# Editing a minibinder against a Fluviicola lipocalin-like protein

The target was a lipocalin-like domain-containing protein from Fluviicola.

Target sequence: MKKIIYYTCITFASIGITSCGKKTNAKIVNTWRVVSYSQETTDGTNTYISSIGDSPETPNELIIEKDGTWIWKRGYSSSGTIFGGSVFLTNKGVITQRGTWSSVMKVKGGNFINNEHVLFNTLSDSKINTQTGGGNNPLFPDTTTSSSQTYPTGEKTIVYTVTNSTPKELWLESESSQDNSSGGVSSKKIRLTLKIKE

Starting binder: GETTPQDFTVDRGGKKFRVSGDIDVDDDDVTVTATAKDEDGNELPNVTATRYDEDSYLFTFSYNNEPIFILILPL

A model of the two together, with the target as the first chain:
Amino acid sequence: MKKIIYYTCITFASIGITSCGKKTNAKIVNTWRVVSYSQETTDGTNTYISSIGDSPETPNELIIEKDGTWIWKRGYSSSGTIFGGSVFLTNKGVITQRGTWSSVMKVKGGNFINNEHVLFNTLSDSKINTQTGGGNNPLFPDTTTSSSQTYPTGEKTIVYTVTNSTPKELWLESESSQDNSSGGVSSKKIRLTLKIKE
Amino acid sequence: GETTPQDFTVDRGGKKFRVSGDIDVDDDDVTVTATAKDEDGNELPNVTATRYDEDSYLFTFSYNNEPIFILILPL
């Protein structure tokens, strides 16, 4: 009688372990407005900070799906010159990135002891761009280009630390460093502030 | 230098083109082996590229004896 109960308990515990990992990641699954995406890059001498965020002119949206996929759509607008400054061009478009994500649970004895981490692997980039000439230049009529690139071997993978997670907000950070060609060390810190889209 | 693949489409006033192939970058010198084609697959002449910063290139090719200029920004 007691041996049968013992066998049943062991079996149920094994089944429970295999099913729990996928559901613990539900808190990052959402449609997010990317309120701020910032990069801080340091080359040992200088520090450069750039930041972009969601706006009516350049919408910025990250959709994280339960099936382990994500889509990041971000608008941009930039201007520059060619031919030594004699021609002014404006570029407006949308970059779409797609990839996979997985949660790395807190583990004992590692770098993940105090925070939850999320691995983001970018599988593809695509861009649609409209180029216009300043002053309605007839040599530079509105021209649309599109391009795409794939990354099938994990070469575009970032591990983010979850630094804040509520039902309405998600904050992600990543920091990396590498030796540069000048013999110094460069570092890159990425910060994302996400708010629920409604 | 460094070989960089290119594959992009162009829509200018309803006319469509595809540029595909490689460029070879050696400092500011760009050698283009990429080809430009119209939507019927006809190859267009005079494909060149000029570097404007680390990752931006101004492509040029001819269509009906008229130059087409396209500034390609990084992804």

All structures and changes in binding described here were predicted computationally, and none was confirmed by measurement.

## Strands 1 and 8 and the C-terminal tail

The first candidate carried D7→E in binder strand 1, which, per the model, probably lowered affinity sharply. D7 had only grazed target S146, S147 and S148, yet with a side chain one methylene longer the binder could not be placed reliably. Such faint contacts did not explain the loss. The starting design remained the parent, the design on which further edits were made.

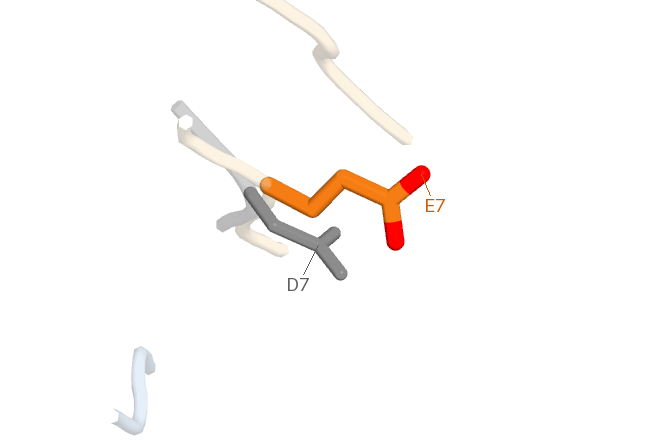
D7→E on the parent's pose, with the old side chain gray, the new one orange and no target residue (otherwise blue) near enough to draw. Throughout, dashed lines are the polar contacts of just the one model drawn; the text follows the consensus of the predictions, so the two can differ.

Carrying L71→V in strand 8, the binder was predicted to bind worse than the parent. L71 had rested on target I82 and L89, with a backbone hydrogen bond to Q131. The candidate docked differently, with V71 against target L119 and V159. The shorter valine may have filled the original hydrophobic patch less well.

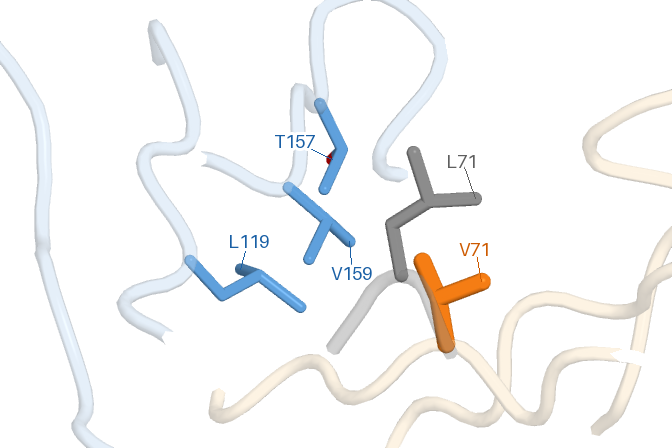
L71→V with target L119, T157 and V159, the parent overlaid on the candidate's pose.

The prediction for F8→L in strand 1 was a large setback. F8 had lain against target S147, and with leucine no dependable binding mode emerged. A branched, purely hydrophobic side chain may have been a poorer partner than a flat ring for this small polar residue.

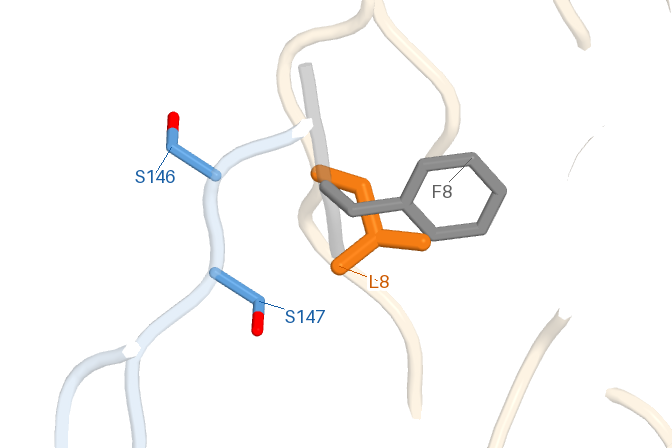
F8→L on the parent's pose, beside target S146 and S147.

Per the model, the paired edits T9→E and L75→R probably weakened binding greatly. In strand 1, T9 had paired backbone to backbone with target S146, while the C-terminal L75 had leaned on target D125 and K127. The candidate had no convincing placement. Both edits introduced charge, but neither could be blamed individually.

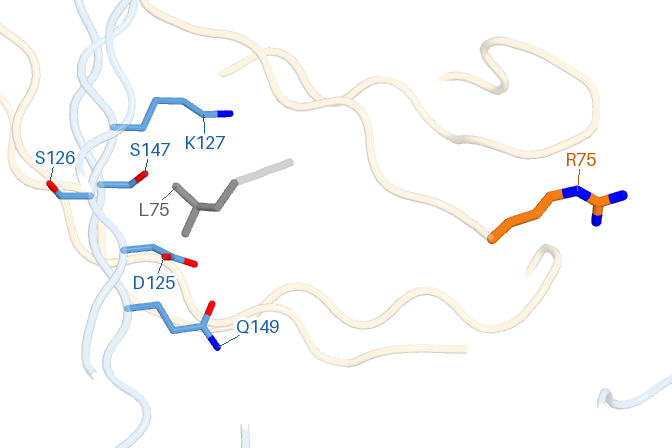
L75→R on the parent's pose, among target D125, S126, K127, S147 and Q149.

With R12→H in strand 1, the binder was expected to bind far worse than the parent. R12 had packed against target P141, and after the edit the complex could not be modelled with confidence. Histidine is shorter and mostly uncharged, so arginine's reach or charge may have mattered.

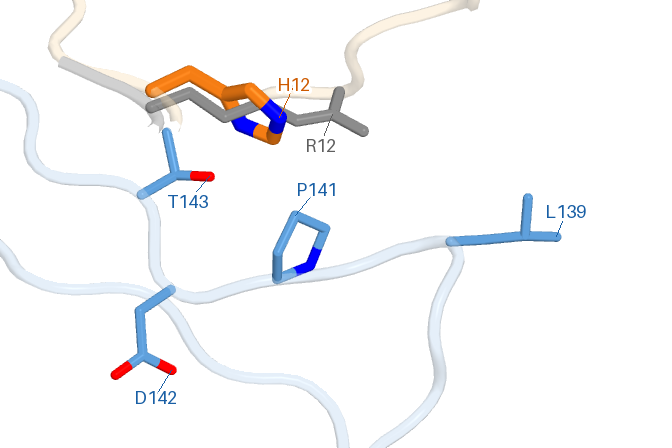
R12→H on the parent's pose, near target L139, P141, D142 and T143.

For F8→H, the computed result was an improvement. Histidine kept a flat ring against target S147 and added a hydrogen bond to it, which neither phenylalanine nor leucine could offer from its side chain. This plausibly steadied strand 1: binder D7 gained backbone pairing with target S148, and binder P5 and R12 settled against target Q149 and T143, respectively. Binder L58 lost contact with target I82, and binder F69 lost its backbone hydrogen bond to target Q131. This candidate became the parent.

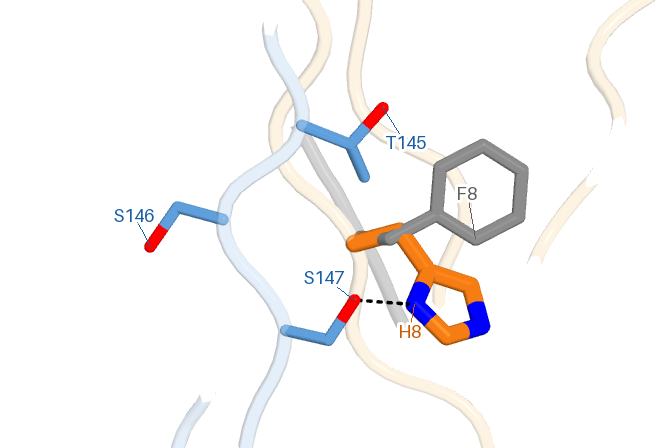
F8→H beside target T145, S146 and S147.

## Strand 6 and the N-terminal strands

According to the model, R51→E in strand 6 probably did not alter affinity. Neither residue touched the target steadily, which may be why reversing the charge was tolerated. Elsewhere, binder G13 gained backbone pairing with target D142, while binder R12 lost its packing on target T143 and binder L73 its hydrogen bond to target K127. The edit was not kept.

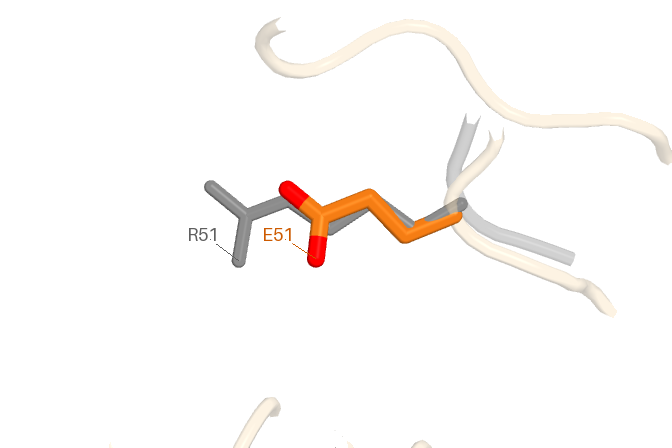
R51→E, with no target residue close enough to draw.

Carrying D7→Y, the binder was predicted to bind like the parent, and the edit was dropped. Tyrosine preserved the backbone hydrogen bond with target S148, while binder T4 and Q6 replaced P5 as partners of target Q149. Backbone pairing can accept varied side chains. The earlier D7→E had been made before H8 was present, so the two results were not directly comparable.

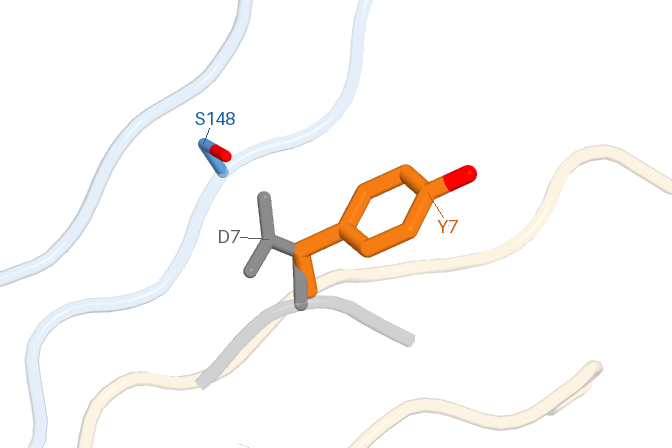
D7→Y next to target S148.

Together, V19→I in strand 2 and Y52→F in strand 6 amounted to a predicted improvement. Position 19 had no lasting target contact before or after. F52 sat on target I82 and F83 as tyrosine had, binder G13 gained backbone pairing with target D142, and binder R12 lost its packing on target T143. Removing the hydroxyl may have suited the nonpolar patch, or isoleucine may have filled out the binder's fold, but the edits were never separated. Both were carried into the new parent.

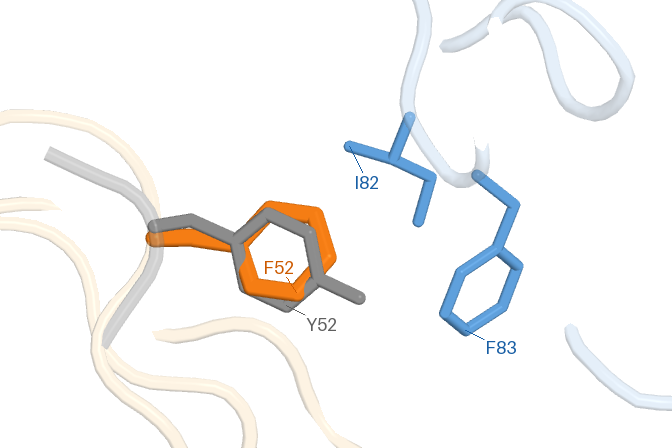
Y52→F against target I82 and F83.

## The paired strand and the hydrophobic face

Per the model, P5→H in strand 1 probably cost a great deal of affinity. Proline had packed against target Q149, whereas histidine only brushed S148, Q149 and T150. Although binder T4 and Q6 picked up Q149, binder E2 came near the like-charged target E155. Binder L58 also lost target F83 and F140, and binder F69 lost F140. Proline's rigidity may have helped seat the binder so that these hydrophobic contacts could form.

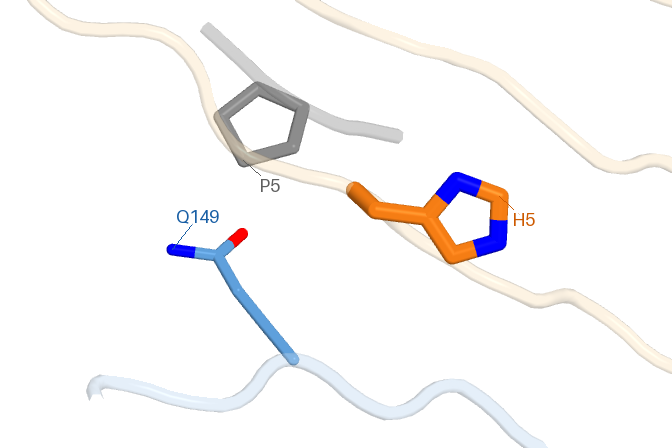
P5→H beside target Q149.

With T9→L and L71→Y, the binder's modelled affinity stayed close to the parent's. L9 retained the backbone pairing with target S146. L71 made only glancing contact in this parent, while the larger tyrosine pressed on target I82 and L89 and formed a backbone hydrogen bond to Q131. The closer fit brought no evident net benefit, and neither edit was retained.

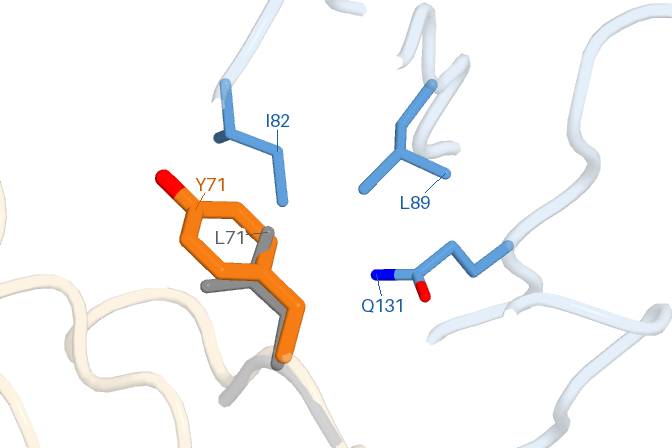
L71→Y with target I82, L89 and Q131.

The reversion H8→F was computed to be a large setback. Without the side-chain hydrogen bond to target S147, the binder no longer had a reliable placement, even with I19 and F52 present. This supported the inference that position 8 needed histidine's polar atoms as well as its ring.

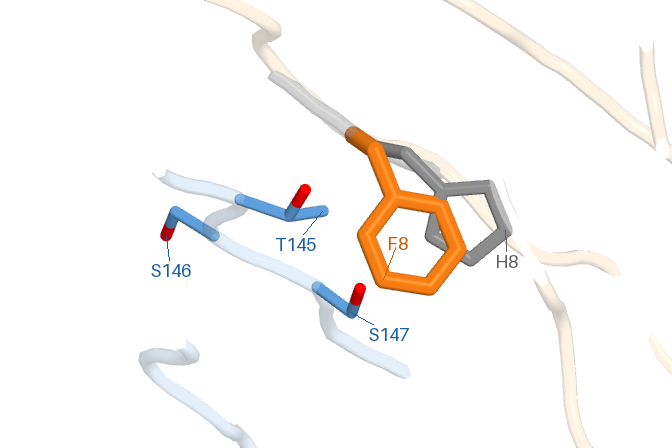
H8→F on the parent's pose, near target T145, S146 and S147.

## Strands 7 and 8 and the end of the chain

The model indicated that L58→M in strand 7, combined with L75→Q, probably reduced affinity severely. L58 had contacted target F83 and F140, and L75 had nestled against target D125, S126, K127 and S147. The binder now lay elsewhere, with M58 on target Y7, L119 and V159, and Q75 against target M1 and K2, pairing with the backbone of M1. Either leucine, or both, may have helped hold it at the original site.

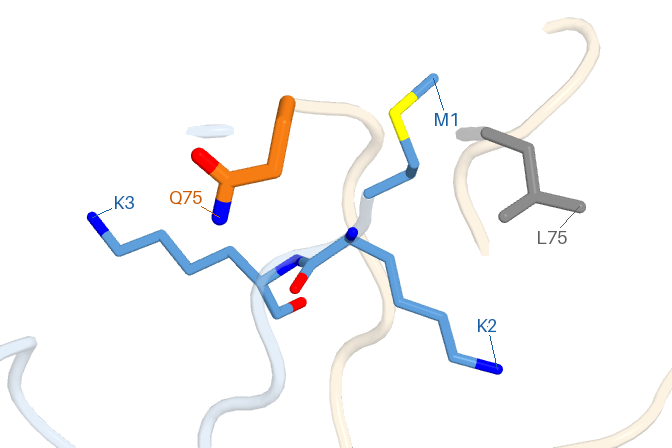
L75→Q with target M1, K2 and K3, the parent overlaid on the candidate's pose.

Carrying D11→E in strand 1 and F69→L in strand 8, the binder was expected to bind about as well as the parent. E11 kept the backbone pairing with target T144, and L69 still covered target L139 and F140, suggesting that an aromatic ring was dispensable there. Binder R12 gained a hydrogen bond to target T143 and binder L75 reached target Q149, but binder G13 lost its pairing with target D142. The parent was unchanged.

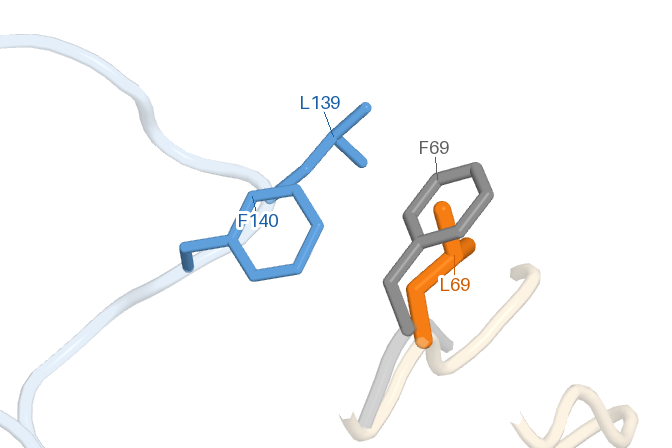
F69→L against target L139 and F140.

The prediction for E66→D in strand 8 was a neutral change. The edit conserved the charge at a position with no persistent target contact in either form. Binder L75 gained packing on target S148 and Q149 without apparent benefit, and the edit was not carried forward.

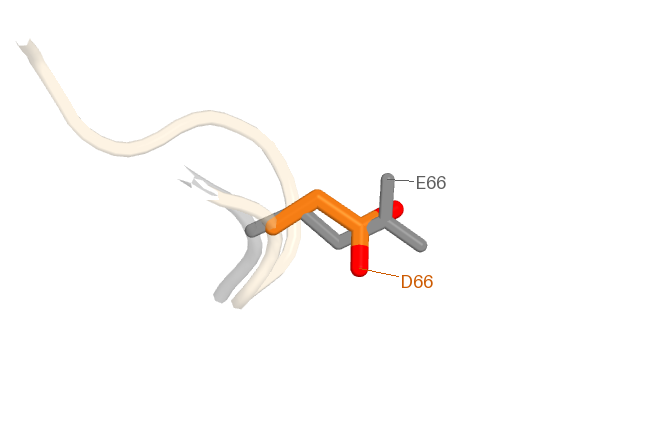
E66→D, with no target residue within drawing range.

Per the model, L58→K with L75→M probably lowered affinity. Methionine kept all of L75's target partners and added Q149, whereas lysine gave up target F83 and F140 and found no steady replacement. Binder P5 also lost target Q149. A charged side chain facing two phenylalanines seemed the likelier cause, although neither edit was tested alone.

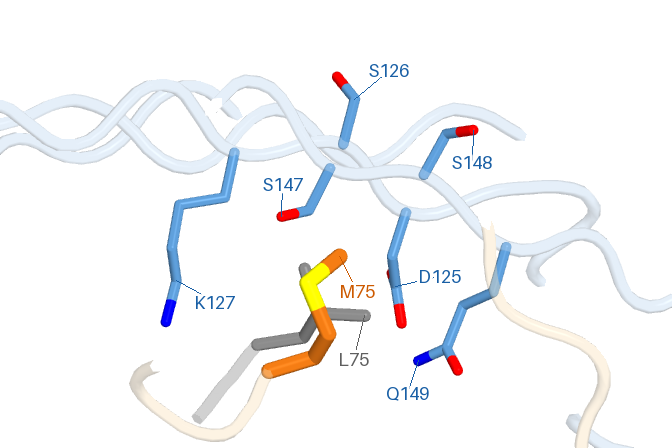
L75→M among target D125, S126, K127, S147, S148 and Q149.

With the tail edits L73→Y and L75→Q, the binder was predicted to bind far worse than the parent. L73 had rested on target N91, and L75 on the patch around target K127, but the candidate could not be docked with confidence. Extra bulk at 73 or polarity at 75 could have been responsible. Both candidates containing Q75 fared badly, though each also carried another edit.

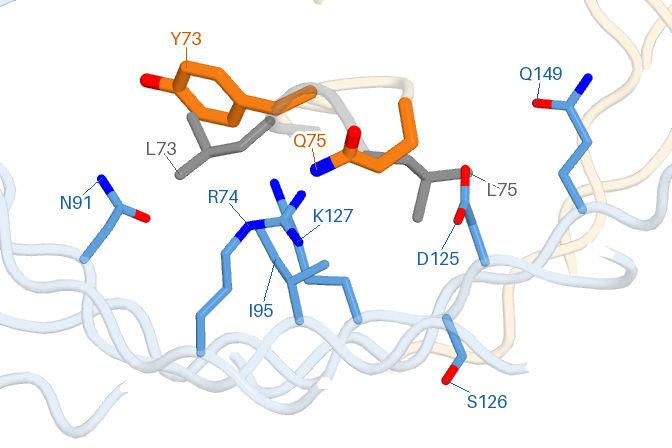
L73→Y and L75→Q on the parent's pose, with target residues including N91, I95, D125 and K127.

## What the target wanted across the interface

The best design carried F8→H, V19→I and Y52→F. It was predicted to bind far better than the starting binder, through a confidently modelled interface.

Final binder: GETTPQDHTVDRGGKKFRISGDIDVDDDDVTVTATAKDEDGNELPNVTATRFDEDSYLFTFSYNNEPIFILILPL

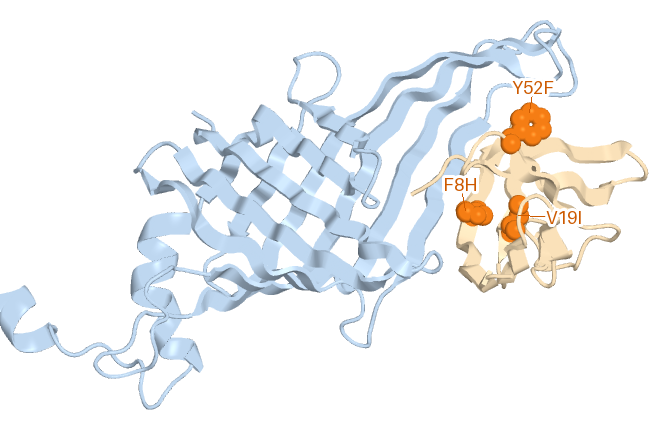
The final complex, with the target pale blue, the binder pale orange and the side chains changed from the start as orange spheres.

The predictions favored a binder that paired with the target's backbone, through binder positions 7, 9, 11 and 13 opposite target S148, S146, T144 and D142. Once H8 was present, positions 7, 9 and 11 tolerated the replacements tried. Their neighbors were more selective: the model preferred proline at 5 against target Q149, arginine at 12 by target L139 and P141, and above all histidine at 8, both packing against and hydrogen bonding to target S147.

Beside that strand, the predictions favored hydrophobic side chains: binder F52 on target I82 and F83, binder L58 on target F83 and F140, and phenylalanine or leucine at binder position 69 on target L139 and F140. In the tail, they favored keeping the leucines at 73 and 75, against target N91 and the surface around K127.

They argued against the single edits P5→H, R12→H and L71→V, against leucine or phenylalanine at 8, and against D7→E, at least in the starting binder. Less certainly, because the evidence came from paired edits, they disfavored charge at 9 or 58 and polar or charged residues at 75. Edits to the charged residues at 51 and 66, which lacked steady target contact, offered no predicted gain.